Engineer: The target is a bacterial flavoprotein domain-containing protein, and the binder is a 69-residue minibinder.

Target: MKKSEDNRVVIGVSGSIAAYKACEVLRGLSQEGVETRVVLTPNASRFVTPLTMGTLSGNPVYQDPYDPNVWEMAHLSLASWARLIVIVPATADLIARLAWGGAGGLLEGLVLAARSPVAVCPAMDAAMWEHPATRENVAKLSKFGYRIWGPVKGPLASGRTGMGRLLEPDEIVSRALAALRPKNPAARRPSSARAIPGDIAEPGAARGQAAPLASGR

Starting binder: MDDVEEEFEWQQELEENFTPGDVEEEVDIILNARDEAEAQGIDTDNDDEFLEAFEKNEEFQAFFERVTQ

Structure prediction before any mutation:
């Protein structure tokens, strides 16, 4: 499991105050020998620098290119390279774009072309998370076979507790490692007597693990 | 292929002098900016409100200028 060719993860980062938590995810994956490549949405770079992401991944940082022909080739190249795609954080706007099936940006195009599992880690204000539109969009992503990791309840700026906080980075790393088919059962198996719920633990998310590969289990 | 790598290599060249210590400094600056925004009553659960304050954060601006020259 620790060979880099089998452990290739694309980390997609959208524009949120939670974007810096992708740093902890990258560090955790790197410590486990996972090779990462980072895709930043245009708004993500307003919250974190590509310099930090490149240093943590040890690879080029992918952003929407100036030339449309370049971005078409980039998303296909990344889709071929990735063994897992983890979007951390995924904003309400990105979730909506993914549910609509658009390919207006590099990250959206990558997800649409993905031949590997896709995990989406939401982070947003509680009112946005609870909104029927967001719930419908998340339900659509689950129907596409995407895994929804989080969000969780946590402290809000208002001082209240609300649903919308990013799943803890160490838990995101743990799930990513499990999705890469780990060889260490003690680190990845909550219960061998019962199938893990397909690497998903999302409240209200679809139960299925309908991977894009349609491998039928 | 070469065109995609050329654009991404440009960003990679900017990273040659950026260190793990600079990563830690950036994260600390972001966390401090969040705390300052909250103390000022900005709703940091609202990304747009936070971003407006963060883009004007003097510590981050100085950091960015220092590391990108």
């Amino acid at each position: 499991m620790k060979k880099s060719e089998d452990n290739r993860v694309v980390i997609g980062v959208s524009g949120s105050i939670a974007a810096y938590k992708a740093c902890e995810v990258l560090r955790g994956l790197s410590q486990e020998g996972v090779e990462t490549r980072v895709v930043l949405t245009p708004n993500a770079s307003r919250f974190v620098t590509p310099l930090t992401m490149g240093t943590l991944s040890g690879n080029p940082v992918y952003q929407d290119p100036y030339d449309p022909n370049v971005w078409e080739m980039a998303h296909l190249s990344l889709a071929s390279w990735a063994r897992l795609i983890v979007i951390v954080p995924a904003t309400a706007d990105l979730i909506a774009r993914l549910a609509w099936g658009g390919a207006g940006g590099l990250l959206e195009g990558l997800v649409l072309a993905a031949r590997s599992p896709v995990a989406v880690c939401p982070a947003m204000d509680a009112a946005m998370w609870e909104h029927p539109a967001t719930r419908e969009n998340v339900a659509k992503l689950s129907k596409f076979g995407y895994r929804i990791w989080g969000p969780v309840k946590g402290p809000l700026a208002s001082g209240r507790t609300g649903m919308g906080r990013l799943l803890e980075p160490d838990e995101i790393v743990s799930r990513a490692l499990a999705a890469l088919r780990p060889k260490n059962p003690a680190a990845r198996r909550p219960s061998s007597a019962r199938a893990i719920p397909g690497d998903i633990a999302e409240p209200g998310a679809a139960r299925g693990q309908a991977a894009p590969l349609a491998s039928g289990r | 292929m070469d065109d995609v790598e050329e654009e991404f290599e440009w960003q990679q060249e900017l990273e040659e002098n950026f260190t793990p210590g600079d990563v830690e400094e950036e994260v600390d600056i972001i966390l401090n900016a969040r705390d300052e925004a909250e103390a000022q009553g900005i709703d940091t659960d609202n990304d747009d409100e936070f971003l407006e304050a963060f883009e004007k954060n003097e510590e981050f601006q100085a950091f960015f200028e220092r590391v990108t020259q």

Where is the site?

Analyst: It spans the target's helical residues Tyr20, Arg46, Phe47 and Leu51, with loops around Ile17, Thr49 and Ala157. All structures and binding effects here are computed, not measured. Each step mutates the best design so far and is compared with it.

Engineer: The first step is I30L, in binder helix 2, where Ile30 rests against the target's Tyr20. What happens?

Analyst: It is predicted to be neutral and is not kept. Leucine still meets Tyr20, though the binder shifts and helix 1 trades contacts. Either greasy side chain seems to serve.

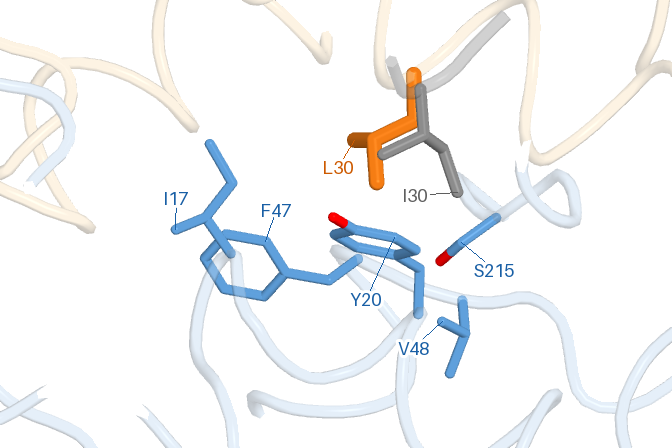
I30L near target Ile17, Tyr20 and Phe47, with the old side chain gray, the new one orange and target residues blue. Each close-up shows one of several predicted models, with close polar atoms joined by dashes; a bond that most other predictions lack is treated as absent in the text.

Engineer: What about V4E with D47P? Val4, in helix 1, touches target Met73 and Ala74. Asp47, in helix 3, touches target Ser16 and hydrogen-bonds to Ile17's backbone.

Analyst: The pair is predicted to bind much worse, with no reliable placement on the target. Proline cannot reproduce aspartate's hydrogen bond, a plausible cause, but the mutations aren't separated.

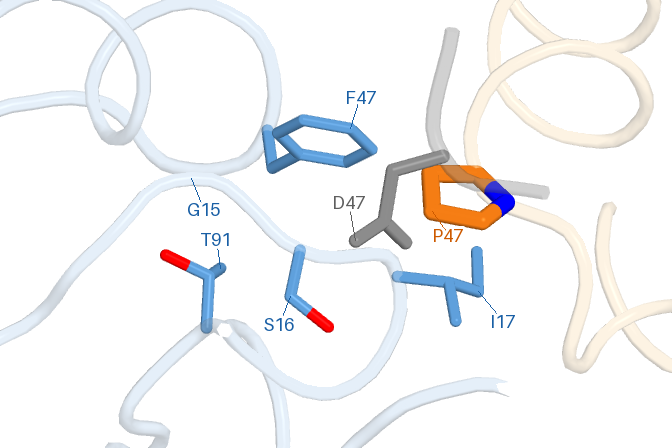
D47P beside target Gly15, Ser16 and Ile17.

Engineer: And V4A with E26G? Val4 has those same neighbors, while Glu26, in helix 2, hydrogen-bonds to target Thr49's backbone and side chain, and to Thr52.

Analyst: That is expected to reduce affinity sharply, and the binder's position becomes uncertain. Glycine offers no side chain for those bonds and can weaken a helix, though V4A may contribute.

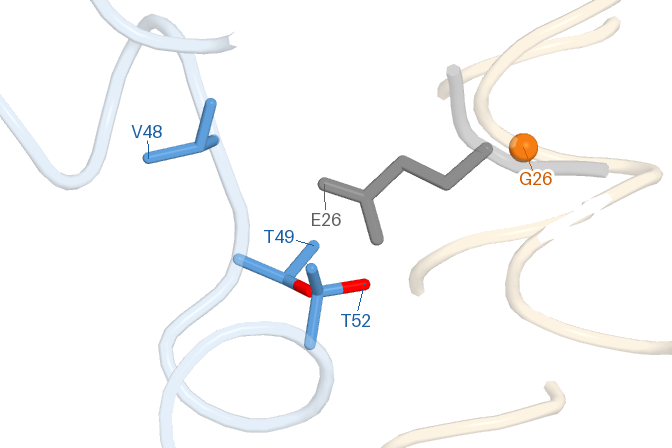
E26G overlaid on the earlier pose, by target Thr49 and Thr52.

Engineer: Phe54, in helix 3, lies against target Phe47. How does F54L fare?

Analyst: It comes out far behind in the prediction. Leucine makes no consistent target contact, and binder Phe60 leaves target Thr49. A large ring may help hold the binder's helices in shape.

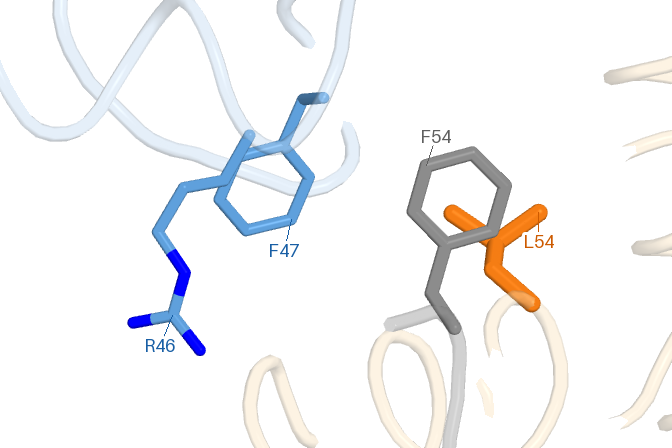
F54L near target Arg46 and Phe47.

Engineer: Take R34E with L51F. Arg34, in helix 2, touches target Ile17 and hydrogen-bonds to Tyr20. The binder's Leu51, in helix 3, sits against target Arg46 and Phe47.

Analyst: Together they are predicted to be strongly deleterious. Phenylalanine keeps both neighbors, but Glu34 only grazes Tyr20. Losing arginine's reach and hydrogen bond is the likelier cause, although neither mutation is isolated.

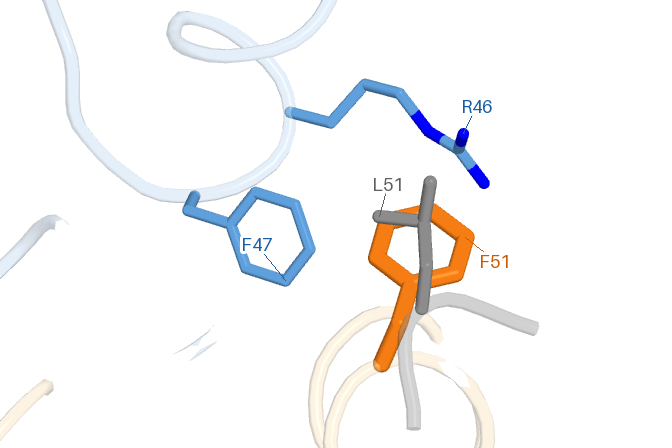
L51F beside target Arg46 and Phe47.

Engineer: How about E38I with D45F? Glu38, in helix 2, just brushes target Ala157. Loop residue Asp45 touches target Leu156 and bonds to Ala157's backbone, near the like-charged Asp125.

Analyst: These are predicted to diminish binding greatly. The binder shifts, with Ile38 against Ala157 and Phe45 against target Asp125 and Met128. The new nonpolar contacts may not repay the lost backbone hydrogen bond.

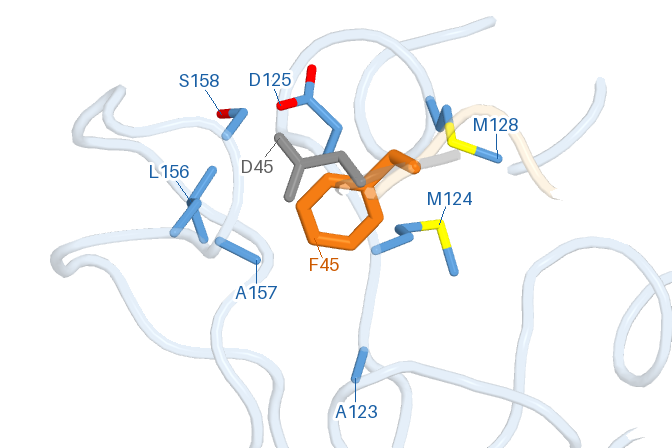
D45F near target Asp125, Met128 and Ala157, with the old binder overlaid on the new pose.

Engineer: Glu15, in helix 1, leans on the target's Leu51. What does E15M do?

Analyst: It is expected to enhance affinity and becomes the best design so far. Methionine covers target Leu51 and Gly54, a nonpolar patch that probably suits it better than a charged group. Nearby, binder Gln11 gains a hydrogen bond to target Val61's backbone.

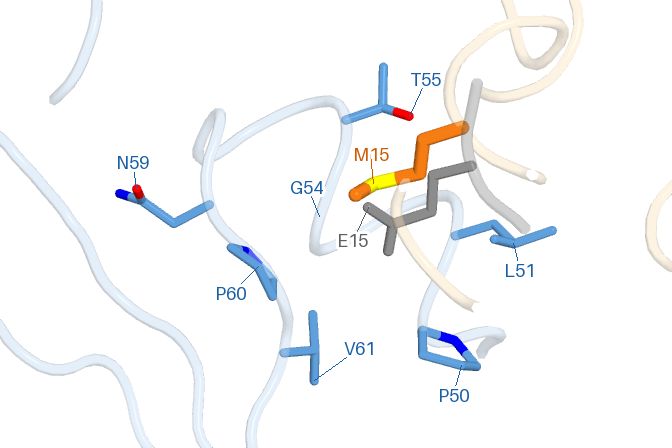
E15M beside target Leu51, Gly54 and Pro60.

Engineer: Next come E38R and F54Y. In this design Glu38 rests on target Ala157, and Phe54 on target Phe47.

Analyst: The pair comes out ahead in the prediction, so both join E15M. Arg38 hydrogen-bonds to the backbones of target Ala157 and Ser158, while Tyr54 only skims Arg46 and Phe47. A long hydrogen-bond donor plausibly suits that loop's carbonyls, and tyrosine preserves a ring, but credit can't be divided.

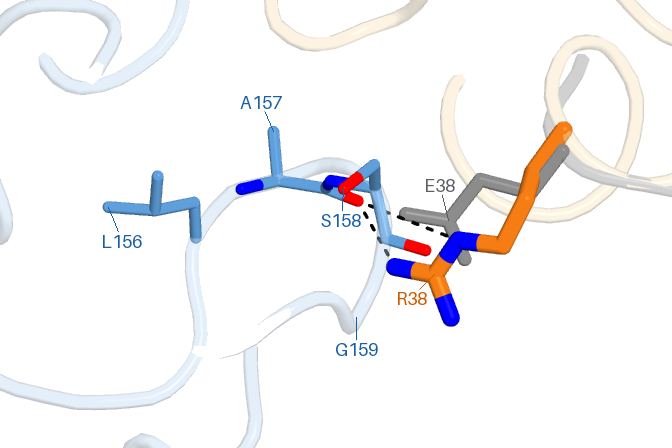
E38R beside target Ala157 and Ser158.

Engineer: What of E26D with V27I, both in helix 2? Glu26 bonds to target Thr49 and Thr52, and Val27 hardly reaches target Tyr20 and Cys23.

Analyst: Predicted binding is far worse, with no dependable docked arrangement. Aspartate keeps the charge but is one carbon shorter, so it may miss the threonines. The bulkier isoleucine could also matter.

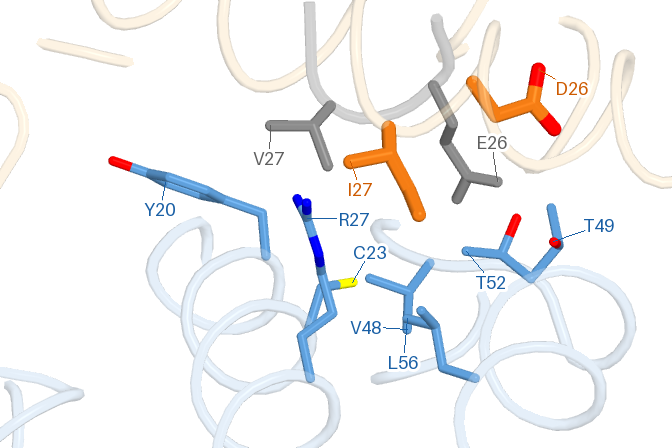
E26D and V27I near target Tyr20, Cys23, Thr49 and Thr52.

Engineer: Suppose E26D comes with D3E instead. Asp3, in helix 1, touches target Val70, and Glu26 holds the threonines.

Analyst: This too falls far behind in the prediction, without a trustworthy placement. Suspicion grows around the shared E26D.

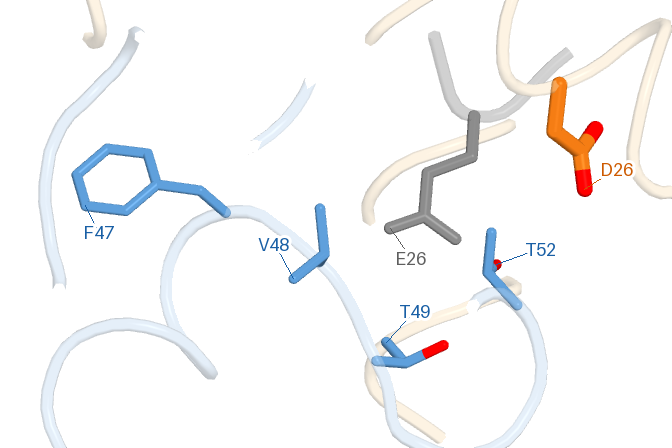
E26D near target Val48, Thr49 and Thr52.

Engineer: And E26D with T44V? Besides Glu26's threonine bonds, this involves loop residue Thr44, which hydrogen-bonds to the backbones of target Ala157 and Ser158.

Analyst: A large loss of affinity is expected, and the complex is again poorly defined. Valine lacks threonine's hydroxyl, but any cost of that is masked by E26D.

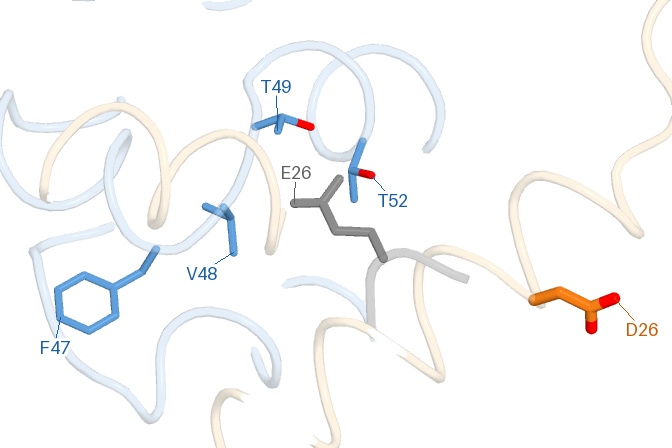
E26D overlaid on the earlier pose, by target Thr49 and Thr52.

Engineer: Consider E26Y with D45E. Glu26 has its usual partners. Asp45 now hydrogen-bonds to target Ala157 and Ser158 and forms a salt bridge with Arg160.

Analyst: The combination is predicted to be highly deleterious, and no convincing binding position emerges. Tyrosine may not fit the threonine site, and a longer acid may overshoot the loop. Either could be responsible.

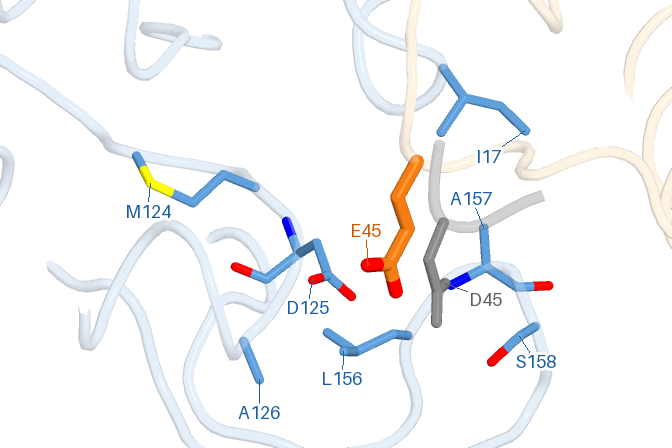
D45E overlaid on the earlier pose, near target Asp125, Ala157 and Ser158.

Engineer: What about E24D with L51Y? Glu24, in helix 2, scarcely meets target Arg27, and binder Leu51 lies on target Arg46 and Phe47.

Analyst: Predicted binding is about unchanged, so neither is kept. Asp24 forms a salt bridge with Arg27, Tyr51 keeps both neighbors, and binder Asp48 replaces Glu55 as Arg46's partner. There seems to be room for a ring at position 51, which points further toward R34E in the earlier pair.

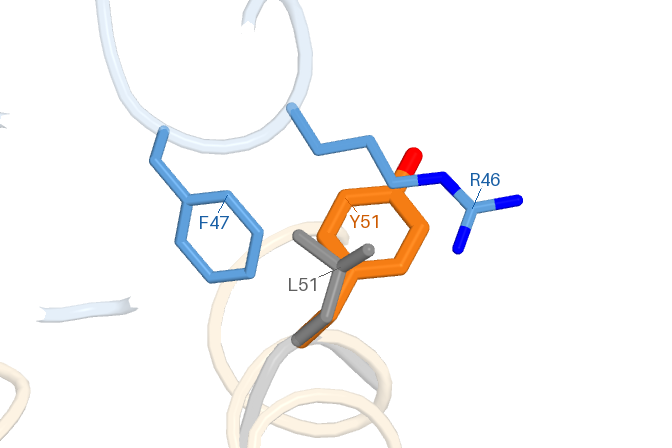
L51Y beside target Arg46 and Phe47.

Engineer: And L51D, at that same leucine against target Arg46 and Phe47?

Analyst: It is predicted to bind far worse. Aspartate touches only Phe47 and makes no salt bridge with Arg46, while binder Arg38 loses target Ser158. This spot probably needs a sizable nonpolar surface more than an opposite charge.

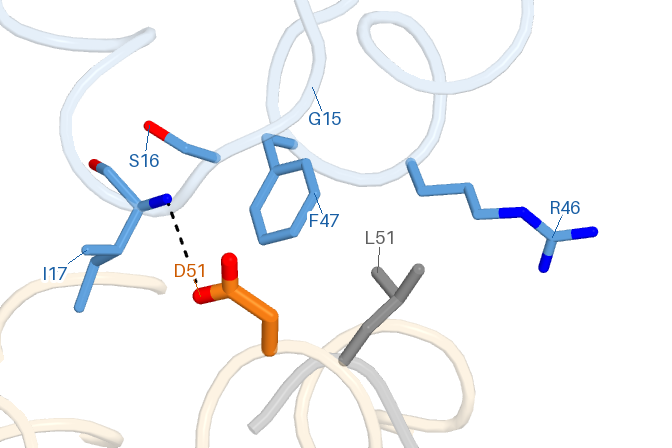
L51D near target Ile17, Arg46 and Phe47.

Engineer: How does D3E do alone, given Asp3's contact with target Val70?

Analyst: It is neutral in the prediction and is left out. Glu3 touches target Pro65 and Tyr66 and bonds to the backbones of Tyr66 and Asp67. Those added contacts don't explain the flat result.

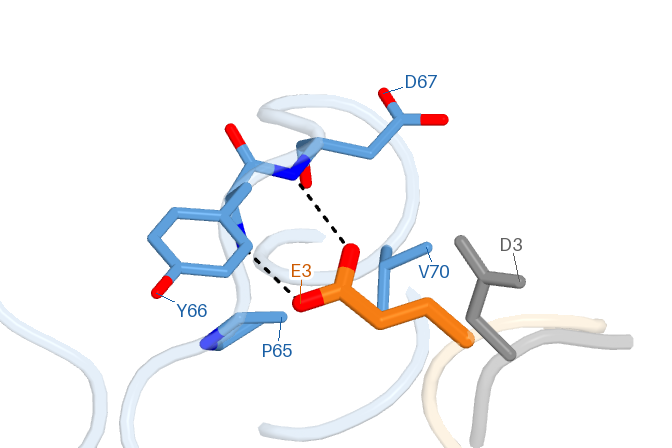
D3E near target Pro65, Tyr66, Asp67 and Val70.

Engineer: Then V4E with E55D? Val4 now touches target Val70, and Glu55, in helix 3, forms a salt bridge with target Arg46.

Analyst: No real change in affinity is expected, and the best design so far stands. Asp55 keeps the bridge, while Glu4 sits near the like-charged target Glu72. The binder's tip seems tolerant, which implicates D47P in the earlier pair, albeit in a different background.

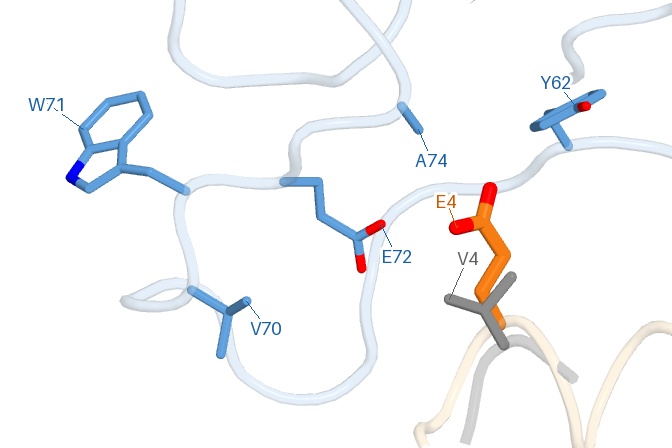
V4E near target Val70, Trp71 and Glu72.

Engineer: What does E26D do by itself, where Glu26 bonds to target Thr49 and Thr52?

Analyst: It is predicted to diminish binding drastically, leaving no credible placement. This mutation alone is enough to account for the losses in the pairs containing it. Glutamate's reach apparently matters, since the same charge on a shorter side chain doesn't suffice.

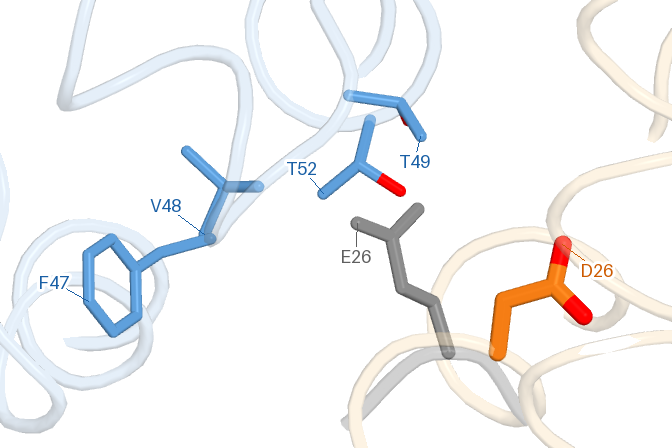
E26D overlaid on the earlier pose, near target Phe47, Thr49 and Thr52.

Engineer: And F18L with R34Y? Loop residue Phe18 covers target Leu51, Thr52 and Thr55, while Arg34 lies against target Ile17 and Ala157.

Analyst: They come out well behind in the prediction. Leu18 reaches only target Leu51. Tyr34 keeps both neighbors and bonds to Ala157's backbone, but binder Ile30 loses target Tyr20. Reduced coverage at position 18 is a plausible cause, though R34Y may share the blame.

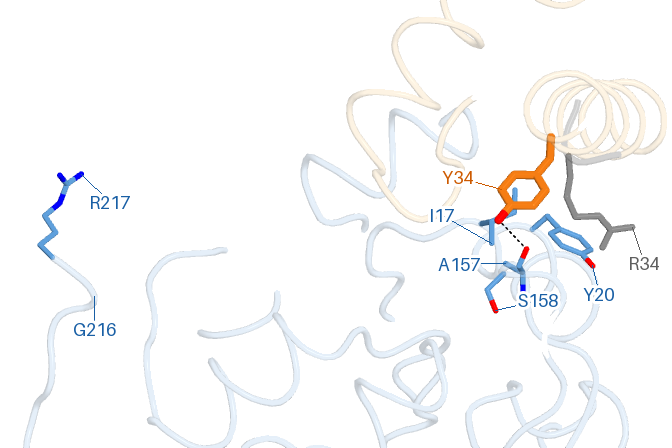
R34Y near target Ile17, Tyr20 and Ala157.

Engineer: Which design is best overall?

Analyst: The one carrying E15M, E38R and F54Y. It is predicted to bind far better than the start, with a confidently modelled interface.

Final binder: MDDVEEEFEWQQELMENFTPGDVEEEVDIILNARDEARAQGIDTDNDDEFLEAYEKNEEFQAFFERVTQ

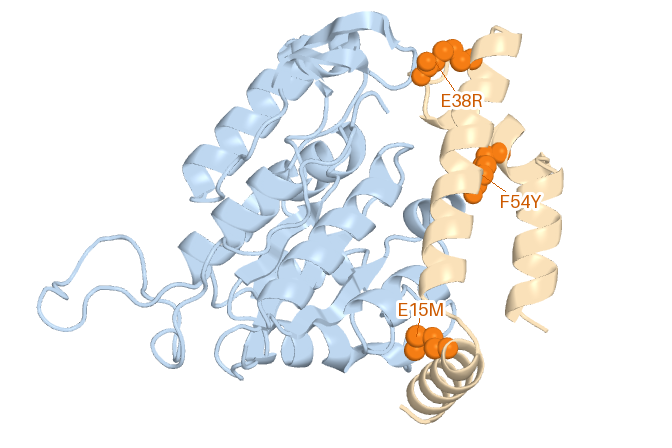
The final complex, with the target pale blue, the binder pale orange and the changed side chains as orange spheres.

Engineer: So what does this target want from a binder?

Analyst: The predictions favor glutamate at binder position 26, reaching target Thr49 and Thr52. They also favor methionine at 15 on the target's Leu51 patch, a large, mostly nonpolar side chain at 51 against target Phe47, and an aromatic ring at 54.

With less certainty, since the evidence comes from paired mutations, they favor phenylalanine at 18, arginine at 34, and aspartate at 47 by target Ile17's backbone. The same goes for Arg38 and Asp45 hydrogen-bonding to the target's Ala157–Ser158 loop.

Binder positions 3, 4, 24, 30 and 55 appear to tolerate modest changes. The predictions argue against shortening Glu26, putting aspartate at 51, shrinking 54 to leucine, and probably trading the loop's hydrogen bonds for greasy contacts.